# A minibinder for a Brumimicrobium DUF2147 protein

A tryptophan in a loop, followed directly by two phenylalanines, marks this site on a DUF2147 domain-containing protein from Brumimicrobium. The starting design, a 91-residue minibinder, met this aromatic patch with three helices and laid a long loop across the neighboring surface. All structures and effects described here are a structural model's predictions, plausible but not checked by experiment.

Target sequence: MMSFFTFSQSIEGVWETYDDDSGELKSEVKIYIKNGKLYGKIIELHNLDVPLKDALCYLCTDYRKDKHVIGMEIITGLKKSGNDWKADDALLDPNNGKLYDATFWLINDDKLAVRGYVGWFFRTQYWVRK

Starting binder sequence: QEISESEFSEREKALLKRLFRRLFREGGASASSANPSLLFGGDDIEENLAKIASNPEAARAFAEEIEAELGDSLSAEERRLLRKIRRLADQ

Predicted structure:
């Protein structure tokens, strides 16, 4: 039997987001590192309740307002801190147009924790590597 | 010094959950049905509620954040609950 080499996966890649209630696939997010910082863009949307042409960030309040959610940068410039990636106002939720302070960390090679904060309090979603 | 969950009635707990959801702009007029939520749909609300109940600093922070974000829209019942939280946190 040949030896098996195991490599740690980087946080980079394409990550699937799921609706926690229905279990349906909702989006795919491409995460990449540029100049030592973490970024991410929505590259696909699935199981929308509206036509894709109407998937705009209606509630955004910055340059993203009324822009297509496909291709939108929603993860902006997180810095590595130990095993975590963090930054203030770095995670956009296109559903409500709000920017959150964020912490990202790998649970394992195929599961990513995505946490947004309001002060001391947080909400967390888990994304799955495609 | 620790606040216990037994200090809150079931109605007060339900109200805290609703205030917490408002803080994160969940549902209602604060959300668009056209786009996926990236942060909501988990079960963290119970963990954050337990933190309010068991940690005076977290309880004070919650009351401060709610007043800062929602102060103009708080009902009398909601204001009474925040005063109770602050009293319990200061014991």
């Amino acid at each position: 039997m040949m030896s098996f080499f195991t490599f740690s996966q980087s946080i980079e890649g394409v990550w699937e987001t799921y609706d926690d209630d229905s279990g349906e696939l909702k989006s795919e997010v491409k995460i990449y590192i540029k100049n030592g910082k973490l970024y991410g863009k929505i590259i696909e949307l699935h199981n929308l309740d509206v036509p894709l042409k109407d998937a705009l960030c209606y509630l955004c309040t910055d340059y993203r307002k009324d822009k297509h959610v496909i291709g939108m940068e929603i993860i902006t410039g997180l810095k590595k801190s130990g095993n975590d990636w963090k930054a203030d106002d770095a995670l956009l939720d296109p559903n409500n147009g709000k920017l959150y302070d964020a912490t990202f960390w790998l649970i394992n090679d195929d599961k990513l924790a995505v946490r947004g904060y309001v002060g001391w309090f947080f909400r967390t979603q888990y994304w799955v590597r495609k | 010094q620790e606040i216990s969950e037994s200090e809150f009635s079931e109605r007060e707990k339900a109200l805290l959950k609703r205030l917490f959801r408002r803080l994160f702009r969940e549902g209602g007029a604060s959300a668009s049905s056209a786009n996926p939520s990236l942060l909501f749909g988990g079960d963290d609300i119970e963990e954050n509620l337990a933190k309010i109940a068991s940690n005076p600093e977290a309880a004070r922070a919650f009351a401060e954040e709610i007043e800062a974000e929602l102060g103009d829209s708080l009902s009398a019942e909601e204001r009474r609950l925040l005063r109770k939280i602050r009293r319990l946190a200061d014991q």

Every mutation was in the binder, and residues belong to the binder unless marked as the target's. Each design was made from the best design so far, initially the starting sequence, and compared with it.

## The long loop and the second helix

The first design had proline in place of Leu39, methionine in place of Ile52 and asparagine in place of Pro56. It was predicted to be deleterious and was dropped. Leu39 had rested against target Leu91 and Ile52 against target Phe121, while Pro56 had no consistent partner. No reliable complex emerged, so the new contacts were unknown.

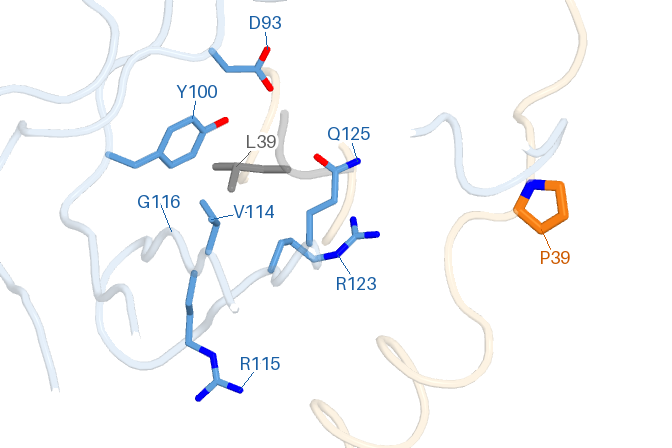
Proline in place of Leu39, overlaid on the earlier pose near target Tyr100, Val114 and Arg123, with the old side chain gray, the new one orange and target residues blue. Here and below, any dashes link polar atoms that lie close in one sampled model; only those that persist from model to model count as bonds in the text.

Alanine in place of Asn35, with valine in place of Ile52, was predicted to be deleterious. Asn35 had hydrogen-bonded to the backbone of target Leu56, which alanine's methyl group cannot do, and valine offered less bulk for target Phe121. Either loss might explain why the binder's placement became uncertain.

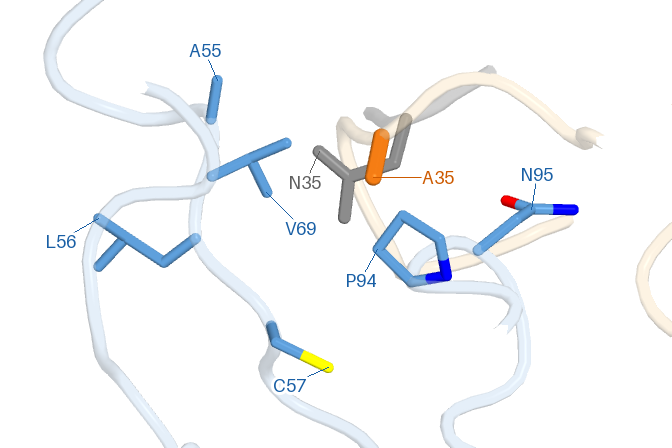
Alanine in place of Asn35, near target Leu56, Pro94 and Asn95.

Lysine in place of Pro36, glutamate in place of Asp44 and serine in place of Ala58 were together predicted to be strongly deleterious. The model could not settle on a complex. Pro36 had touched target Lys26, where another lysine might be repelled, and Ala58 had lain against target Trp120. Asp44 had hydrogen-bonded to the backbone of target Thr124, a geometry that longer glutamate might not reproduce.

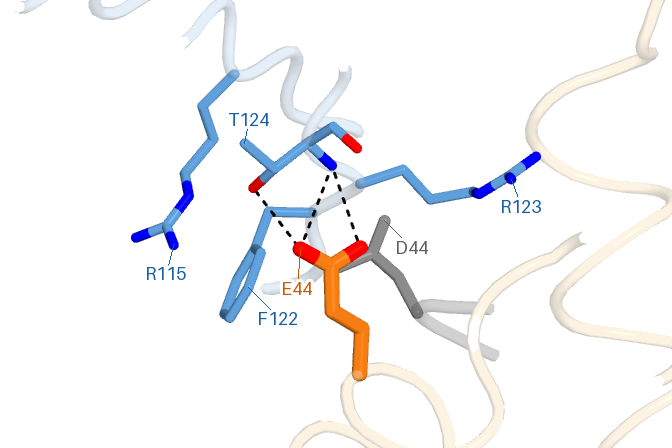
Glutamate in place of Asp44, near target Phe122, Arg123 and Thr124.

Glutamate in place of Asp44 recurred with lysine in place of Glu47 and aspartate in place of Ile52, and the prediction was strongly deleterious. Glu47 had leaned on target Phe122, and Ile52 on target Phe121. No dependable pose remained, though a carboxylate was probably a poor substitute for hydrocarbon against an aromatic ring.

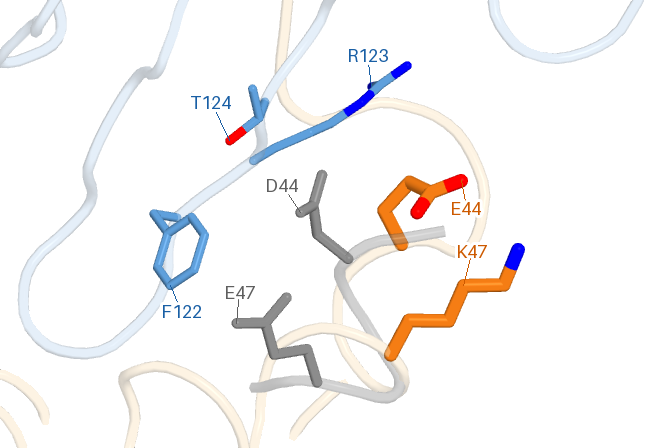
Glutamate in place of Asp44 and lysine in place of Glu47, near target Phe122, Arg123 and Thr124.

Pairing leucine in place of Ala34 with histidine in place of Asn48 was predicted to be deleterious. Ala34 had touched target Tyr58, while Asn48 had packed against target Phe121 and hydrogen-bonded to the backbone of target Phe122. The bulkier replacements may have fitted poorly, but the complex was too uncertain to show this.

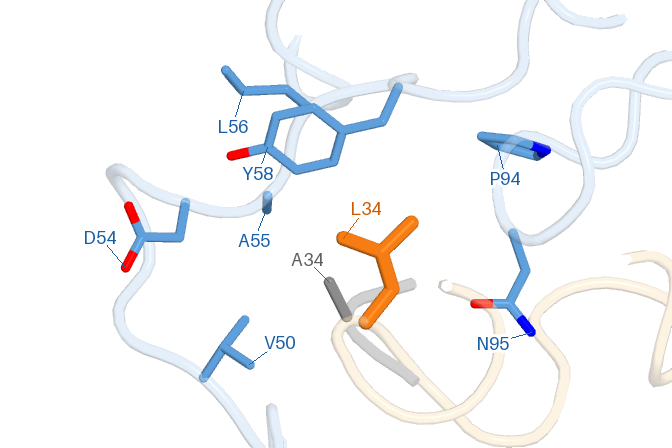
Leucine in place of Ala34, near target Leu56, Tyr58 and Pro94.

## Around the aromatic patch

A design with leucine in place of Phe24, aspartate in place of Asn35 and glutamine in place of Ser37 was predicted to be strongly deleterious. It gave no trustworthy pose. Phe24, on the first helix, had nestled among target Tyr100, Tyr117, Val118, Phe121, Phe122 and Arg123, a pocket leucine would probably fill less well. Aspartate lacked the side-chain hydrogen-bond donor of Asn35, and glutamine added length where Ser37 had met target Asn95.

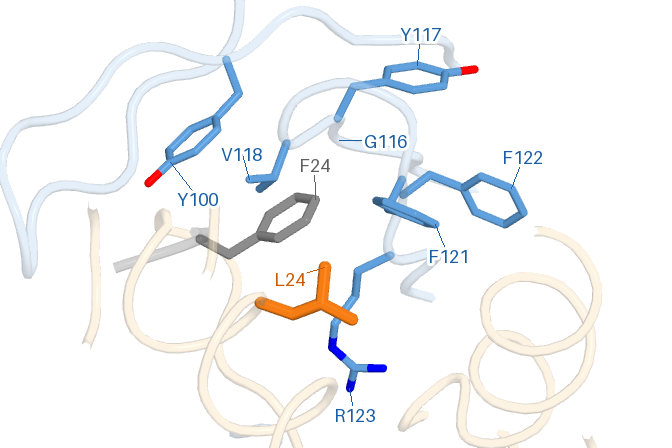
Leucine in place of Phe24, near target Tyr100, Val118, Phe121 and Arg123.

Tyrosine in place of Leu39, tyrosine in place of Phe40 and tryptophan in place of Ile52 made a combination predicted to be strongly deleterious. Phe40 had lain against target Asp93, Tyr100 and Arg123, and the others against target Leu91 and Phe121. All three side chains grew, so crowding may explain the lack of a well-defined complex.

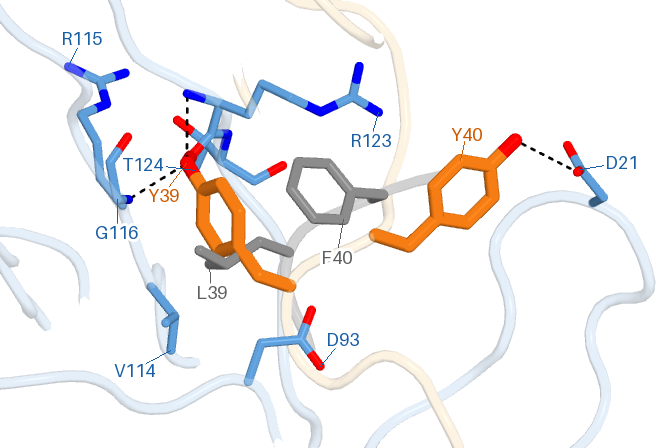
Tyrosine in place of both Leu39 and Phe40, near target Asp93, Val114 and Arg123.

With isoleucine in place of Phe24, arginine in place of Leu39 and methionine in place of Gly42, the predicted effect was strongly deleterious. The pocket lost its ring, and a charge replaced the hydrocarbon beside target Leu91. Gly42 had made backbone hydrogen bonds to target Asp20 and Arg123, perhaps helped by its flexibility. The binder could not be placed reliably, leaving the causes unseparated.

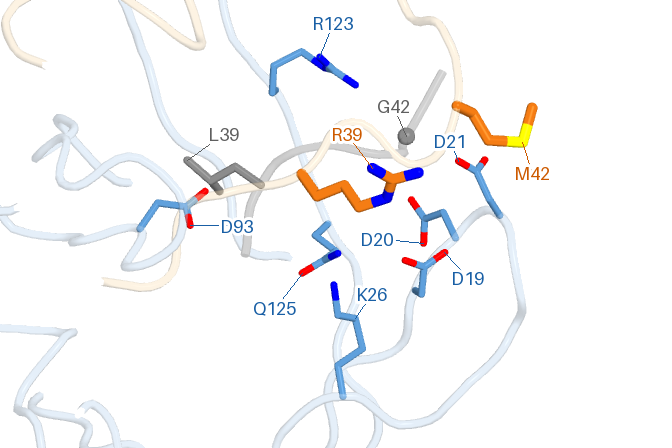
Arginine in place of Leu39 and methionine in place of Gly42, overlaid on the earlier pose near target Asp20, Asp93 and Arg123.

Isoleucine in place of Glu47 and tryptophan in place of Phe62 were jointly predicted to be neutral. The binder shifted, and position 47 moved from target Phe122 to target Phe121. Trp62 kept the old contact with target Phe121 and also reached target Trp120. However, Phe24 lost its backbone hydrogen bond to target Tyr100 and its contact with target Tyr117. Gains and losses seemed to cancel, and neither mutation was kept.

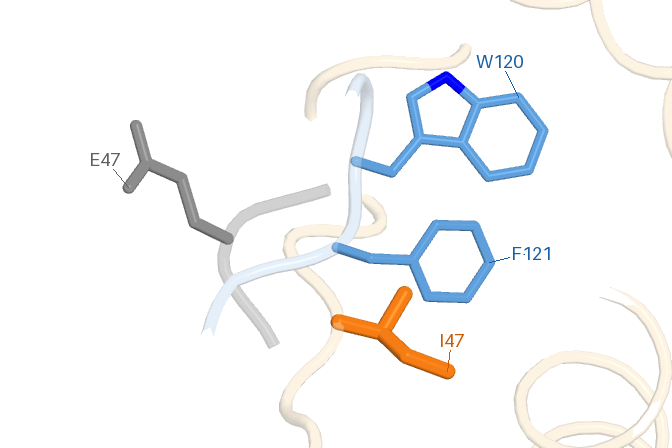
Isoleucine in place of Glu47, with the old binder overlaid on the new pose near target Trp120 and Phe121.

For glutamine in place of Arg25 with valine in place of Asn48, the prediction was strongly deleterious. Arg25 had packed against target Asn96 and Lys98, despite sharing the lysine's charge. Glutamine removed that like-charge pairing but shortened the side chain, and valine could not supply a side-chain hydrogen bond to target Phe122. No convincing complex remained.

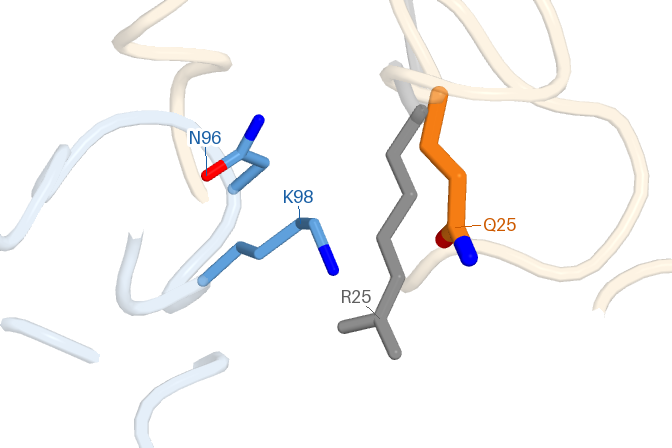
Glutamine in place of Arg25, overlaid on the earlier pose near target Asn96 and Lys98.

Leucine in place of Phe20, together with tyrosine in place of Glu65, was predicted to be beneficial. Leu20 preserved the contact with target Phe121. On the third helix, Glu65 had only grazed target Val118 and Gly119, whereas Tyr65 packed against both and against target Phe121. Covering this nonpolar surface with a ring plausibly helped, although leucine's share was unknown. Phe40 lost contact with target Tyr100, and Gly42 its hydrogen bond to target Arg123. This became the best design so far, with both mutations carried forward.

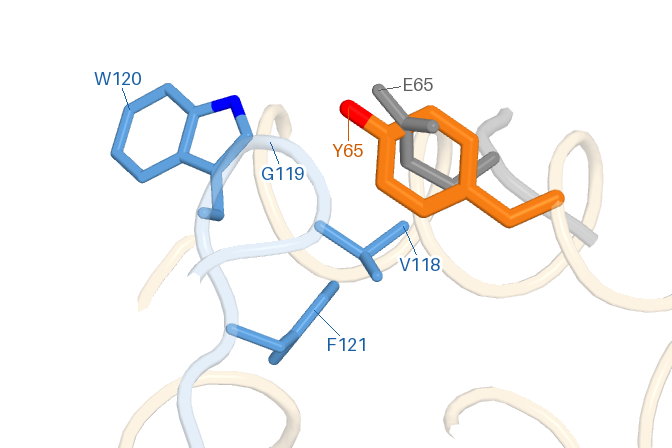
Tyrosine in place of Glu65, near target Val118, Gly119 and Phe121.

## The stretch from target Leu91 to Lys98 and its surroundings

Alanine in place of Asn35 with proline in place of Leu38 was predicted to be deleterious. In the best design so far, Asn35 hydrogen-bonded to the backbones of target Leu56 and Pro94, and Leu38 lay against target Asp93, Pro94 and Trp127. The pose now shifted, taking Ala35 to a backbone hydrogen bond with target Gln125 and Pro38 to target Arg123. Glu26 lost its salt bridge to that arginine. The loop had apparently slipped from its anchorage.

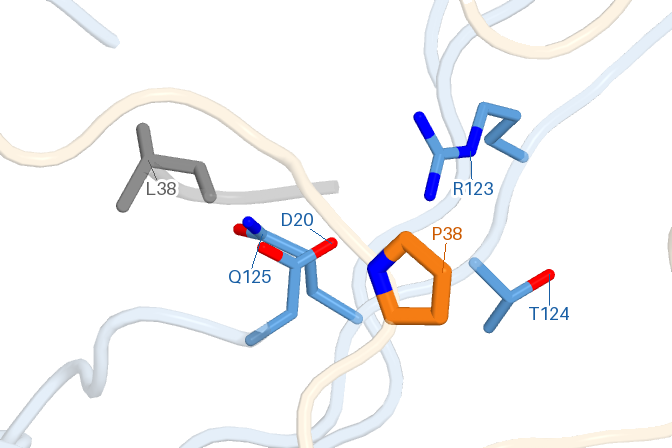
Proline in place of Leu38, with the old binder overlaid on the new pose near target Asp20, Arg123 and Gln125.

The pairing of asparagine in place of Arg25 and phenylalanine in place of Lys51 was predicted to be strongly deleterious. Asn25 scarcely reached target Asn96 and no longer met target Lys98. Phe51 still packed against target Trp120 but lacked the lysine's hydrogen bond to its backbone. Ser32 and Asn35 also lost backbone hydrogen bonds to target Asn95, suggesting a loosened loop.

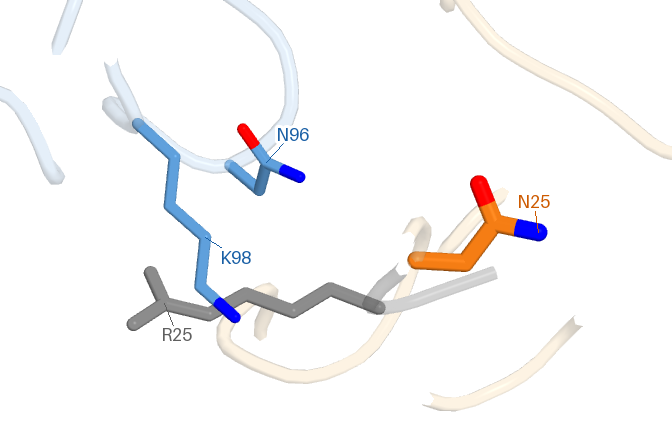
Asparagine in place of Arg25, near target Asn96 and Lys98.

Valine in place of Leu38 and leucine in place of Phe62 were predicted to be strongly deleterious as a pair. Val38 kept target Asp93 and Trp127, trading target Pro94 for target Leu91, and Leu62 still touched target Phe121. Backbone hydrogen bonding to target Asn95 passed from Ser32 to Ser33. These modest changes did not explain so large an effect.

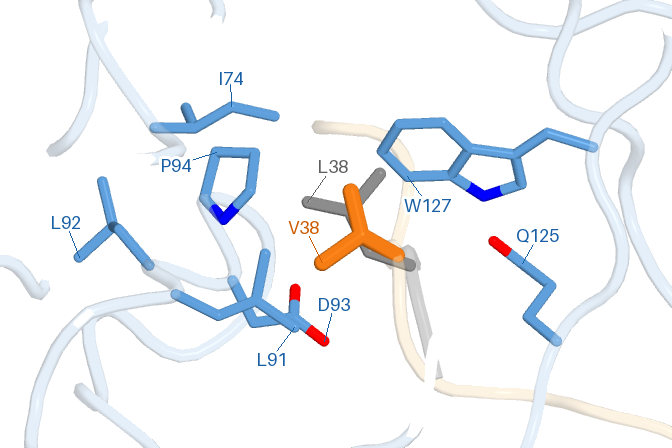
Valine in place of Leu38, near target Leu91, Asp93, Pro94 and Trp127.

Alanine in place of Ser33, alanine in place of Asn35 and valine in place of Ile52 gave a design predicted to be deleterious. Position 33 remained marginal, and Val52 still met target Phe121. Ala35, however, lost the asparagine's hydrogen bonds and only brushed target Pro94 and Asn95, while Arg25 left target Asn96 and Lys98. Every design lacking Asn35 had fared worse, suggesting that its amide secured the loop, though it was never mutated alone.

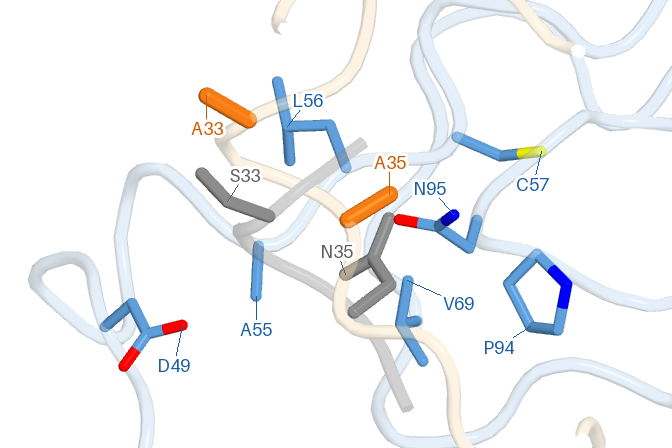
Alanine in place of both Ser33 and Asn35, near target Asp49, Leu56, Pro94 and Asn95.

Combining asparagine in place of Leu23, leucine in place of Glu26 and threonine in place of Asp44 was predicted to be strongly deleterious. Leu23 had covered target Val118. Glu26 and Asp44 had both formed salt bridges with target Arg123, and Asp44 had also hydrogen-bonded to target Thr124. The complex became uncertain, perhaps because the arginine lost these acidic partners while the valine faced a polar amide.

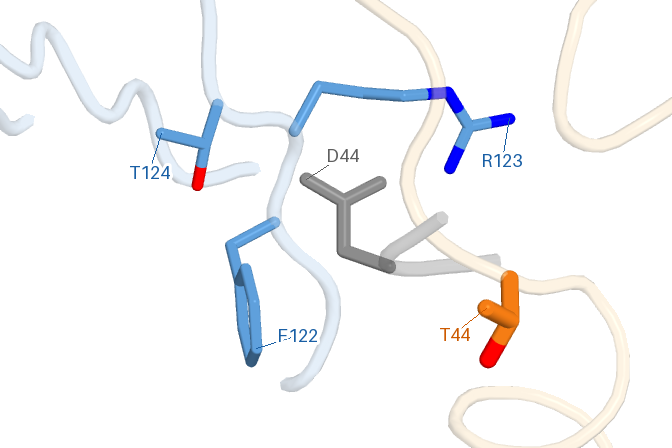
Threonine in place of Asp44, near target Phe122, Arg123 and Thr124.

Glutamate in place of Arg11, proline in place of Leu38 and leucine in place of Ala53 were together predicted to be beneficial. Positions 11 and 53 had no lasting target contact before or after. Pro38 packed against target Leu91 and Asp93, giving up the leucine's backbone hydrogen bond and its contacts with target Pro94 and Trp127. Arg25 gained a backbone hydrogen bond to target Asn96, and Asn35 packed against target Asn95, which Ser32 released. Proline may have stiffened a loop still held by Asn35, unlike in its earlier appearance, but the other mutations could have contributed indirectly. All three passed into the new best design so far.

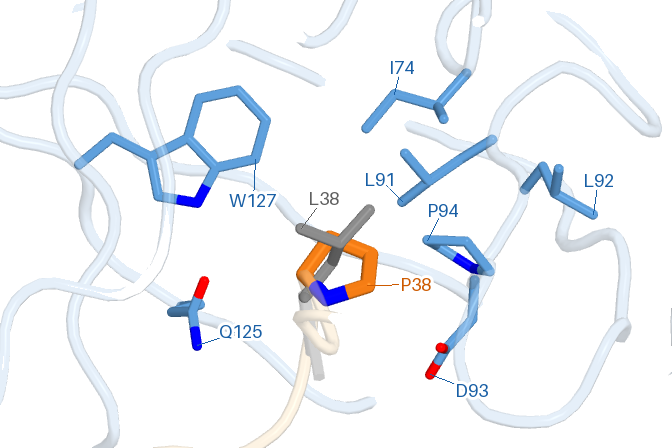
Proline in place of Leu38, near target Leu91, Asp93, Pro94 and Trp127.

Glutamate in place of Arg25 with threonine in place of Ser32 was predicted to be deleterious. Position 32 had no stable partner in either form. Glu25 abandoned target Asn96 and Lys98 for a salt bridge with target Arg123, while Leu39 lost contact with target Val114 and Arg115 and its backbone hydrogen bond to target Thr124. The new charge pair apparently did not repay the disturbed packing, and the design was dropped.

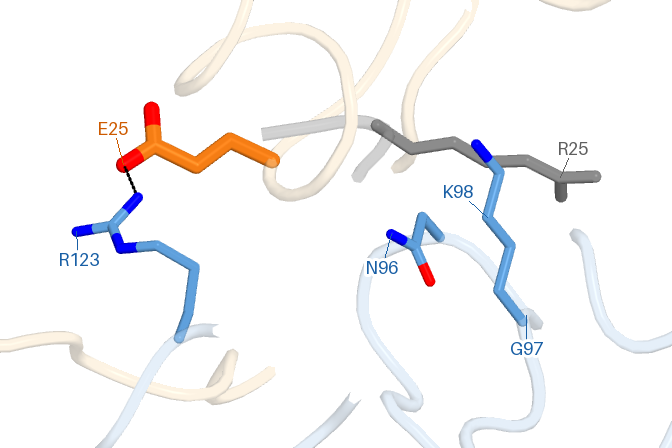
Glutamate in place of Arg25, near target Asn96, Lys98 and Arg123.

## The whole interface

The best design overall carried Glu11, Leu20, Pro38, Leu53 and Tyr65. It was predicted to be a large improvement on the start, with a confidently modeled interface.

Final binder sequence: QEISESEFSEEEKALLKRLLRRLFREGGASASSANPSPLFGGDDIEENLAKILSNPEAARAFAEYIEAELGDSLSAEERRLLRKIRRLADQ

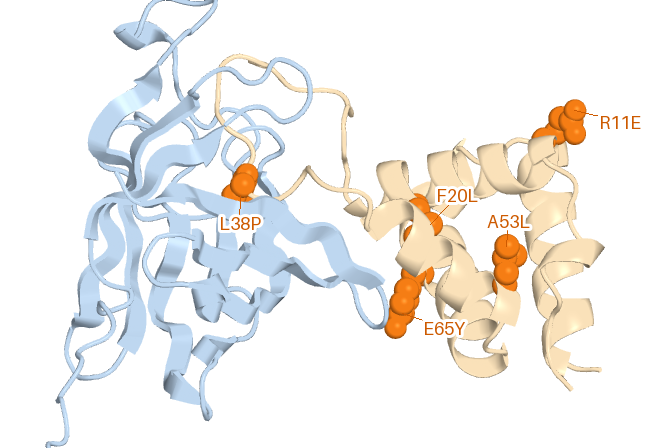
The final complex, with the target pale blue, the binder pale orange and side chains that differ from the start as orange spheres.

Because mutations always came in groups, preferences at single positions remained inferences. The predictions favored nonpolar cover over target Val118 to Phe122: an aromatic ring at position 24 in the pocket beside target Tyr100, aromatics at 62 and 65, and aliphatic side chains at 20, 23 and 52. Along the edge of that patch, they favored Asn48 and Lys51 as donors to the target backbone, and acidic Glu26 and Asp44 beside target Arg123.

In the long loop, the predictions favored an amide at 35 bonded to the backbones of target Leu56 and Pro94, proline at 38 when that amide was present, and leucine at 39 against target Leu91, Tyr100 and Val114. They also favored keeping Arg25, despite the like charge of target Lys98. The changes to avoid, by these predictions, were shrinking Phe24 or Arg25, removing side chains that hydrogen-bond to the target backbone, and putting a charge or a bulky ring at 39 or 52.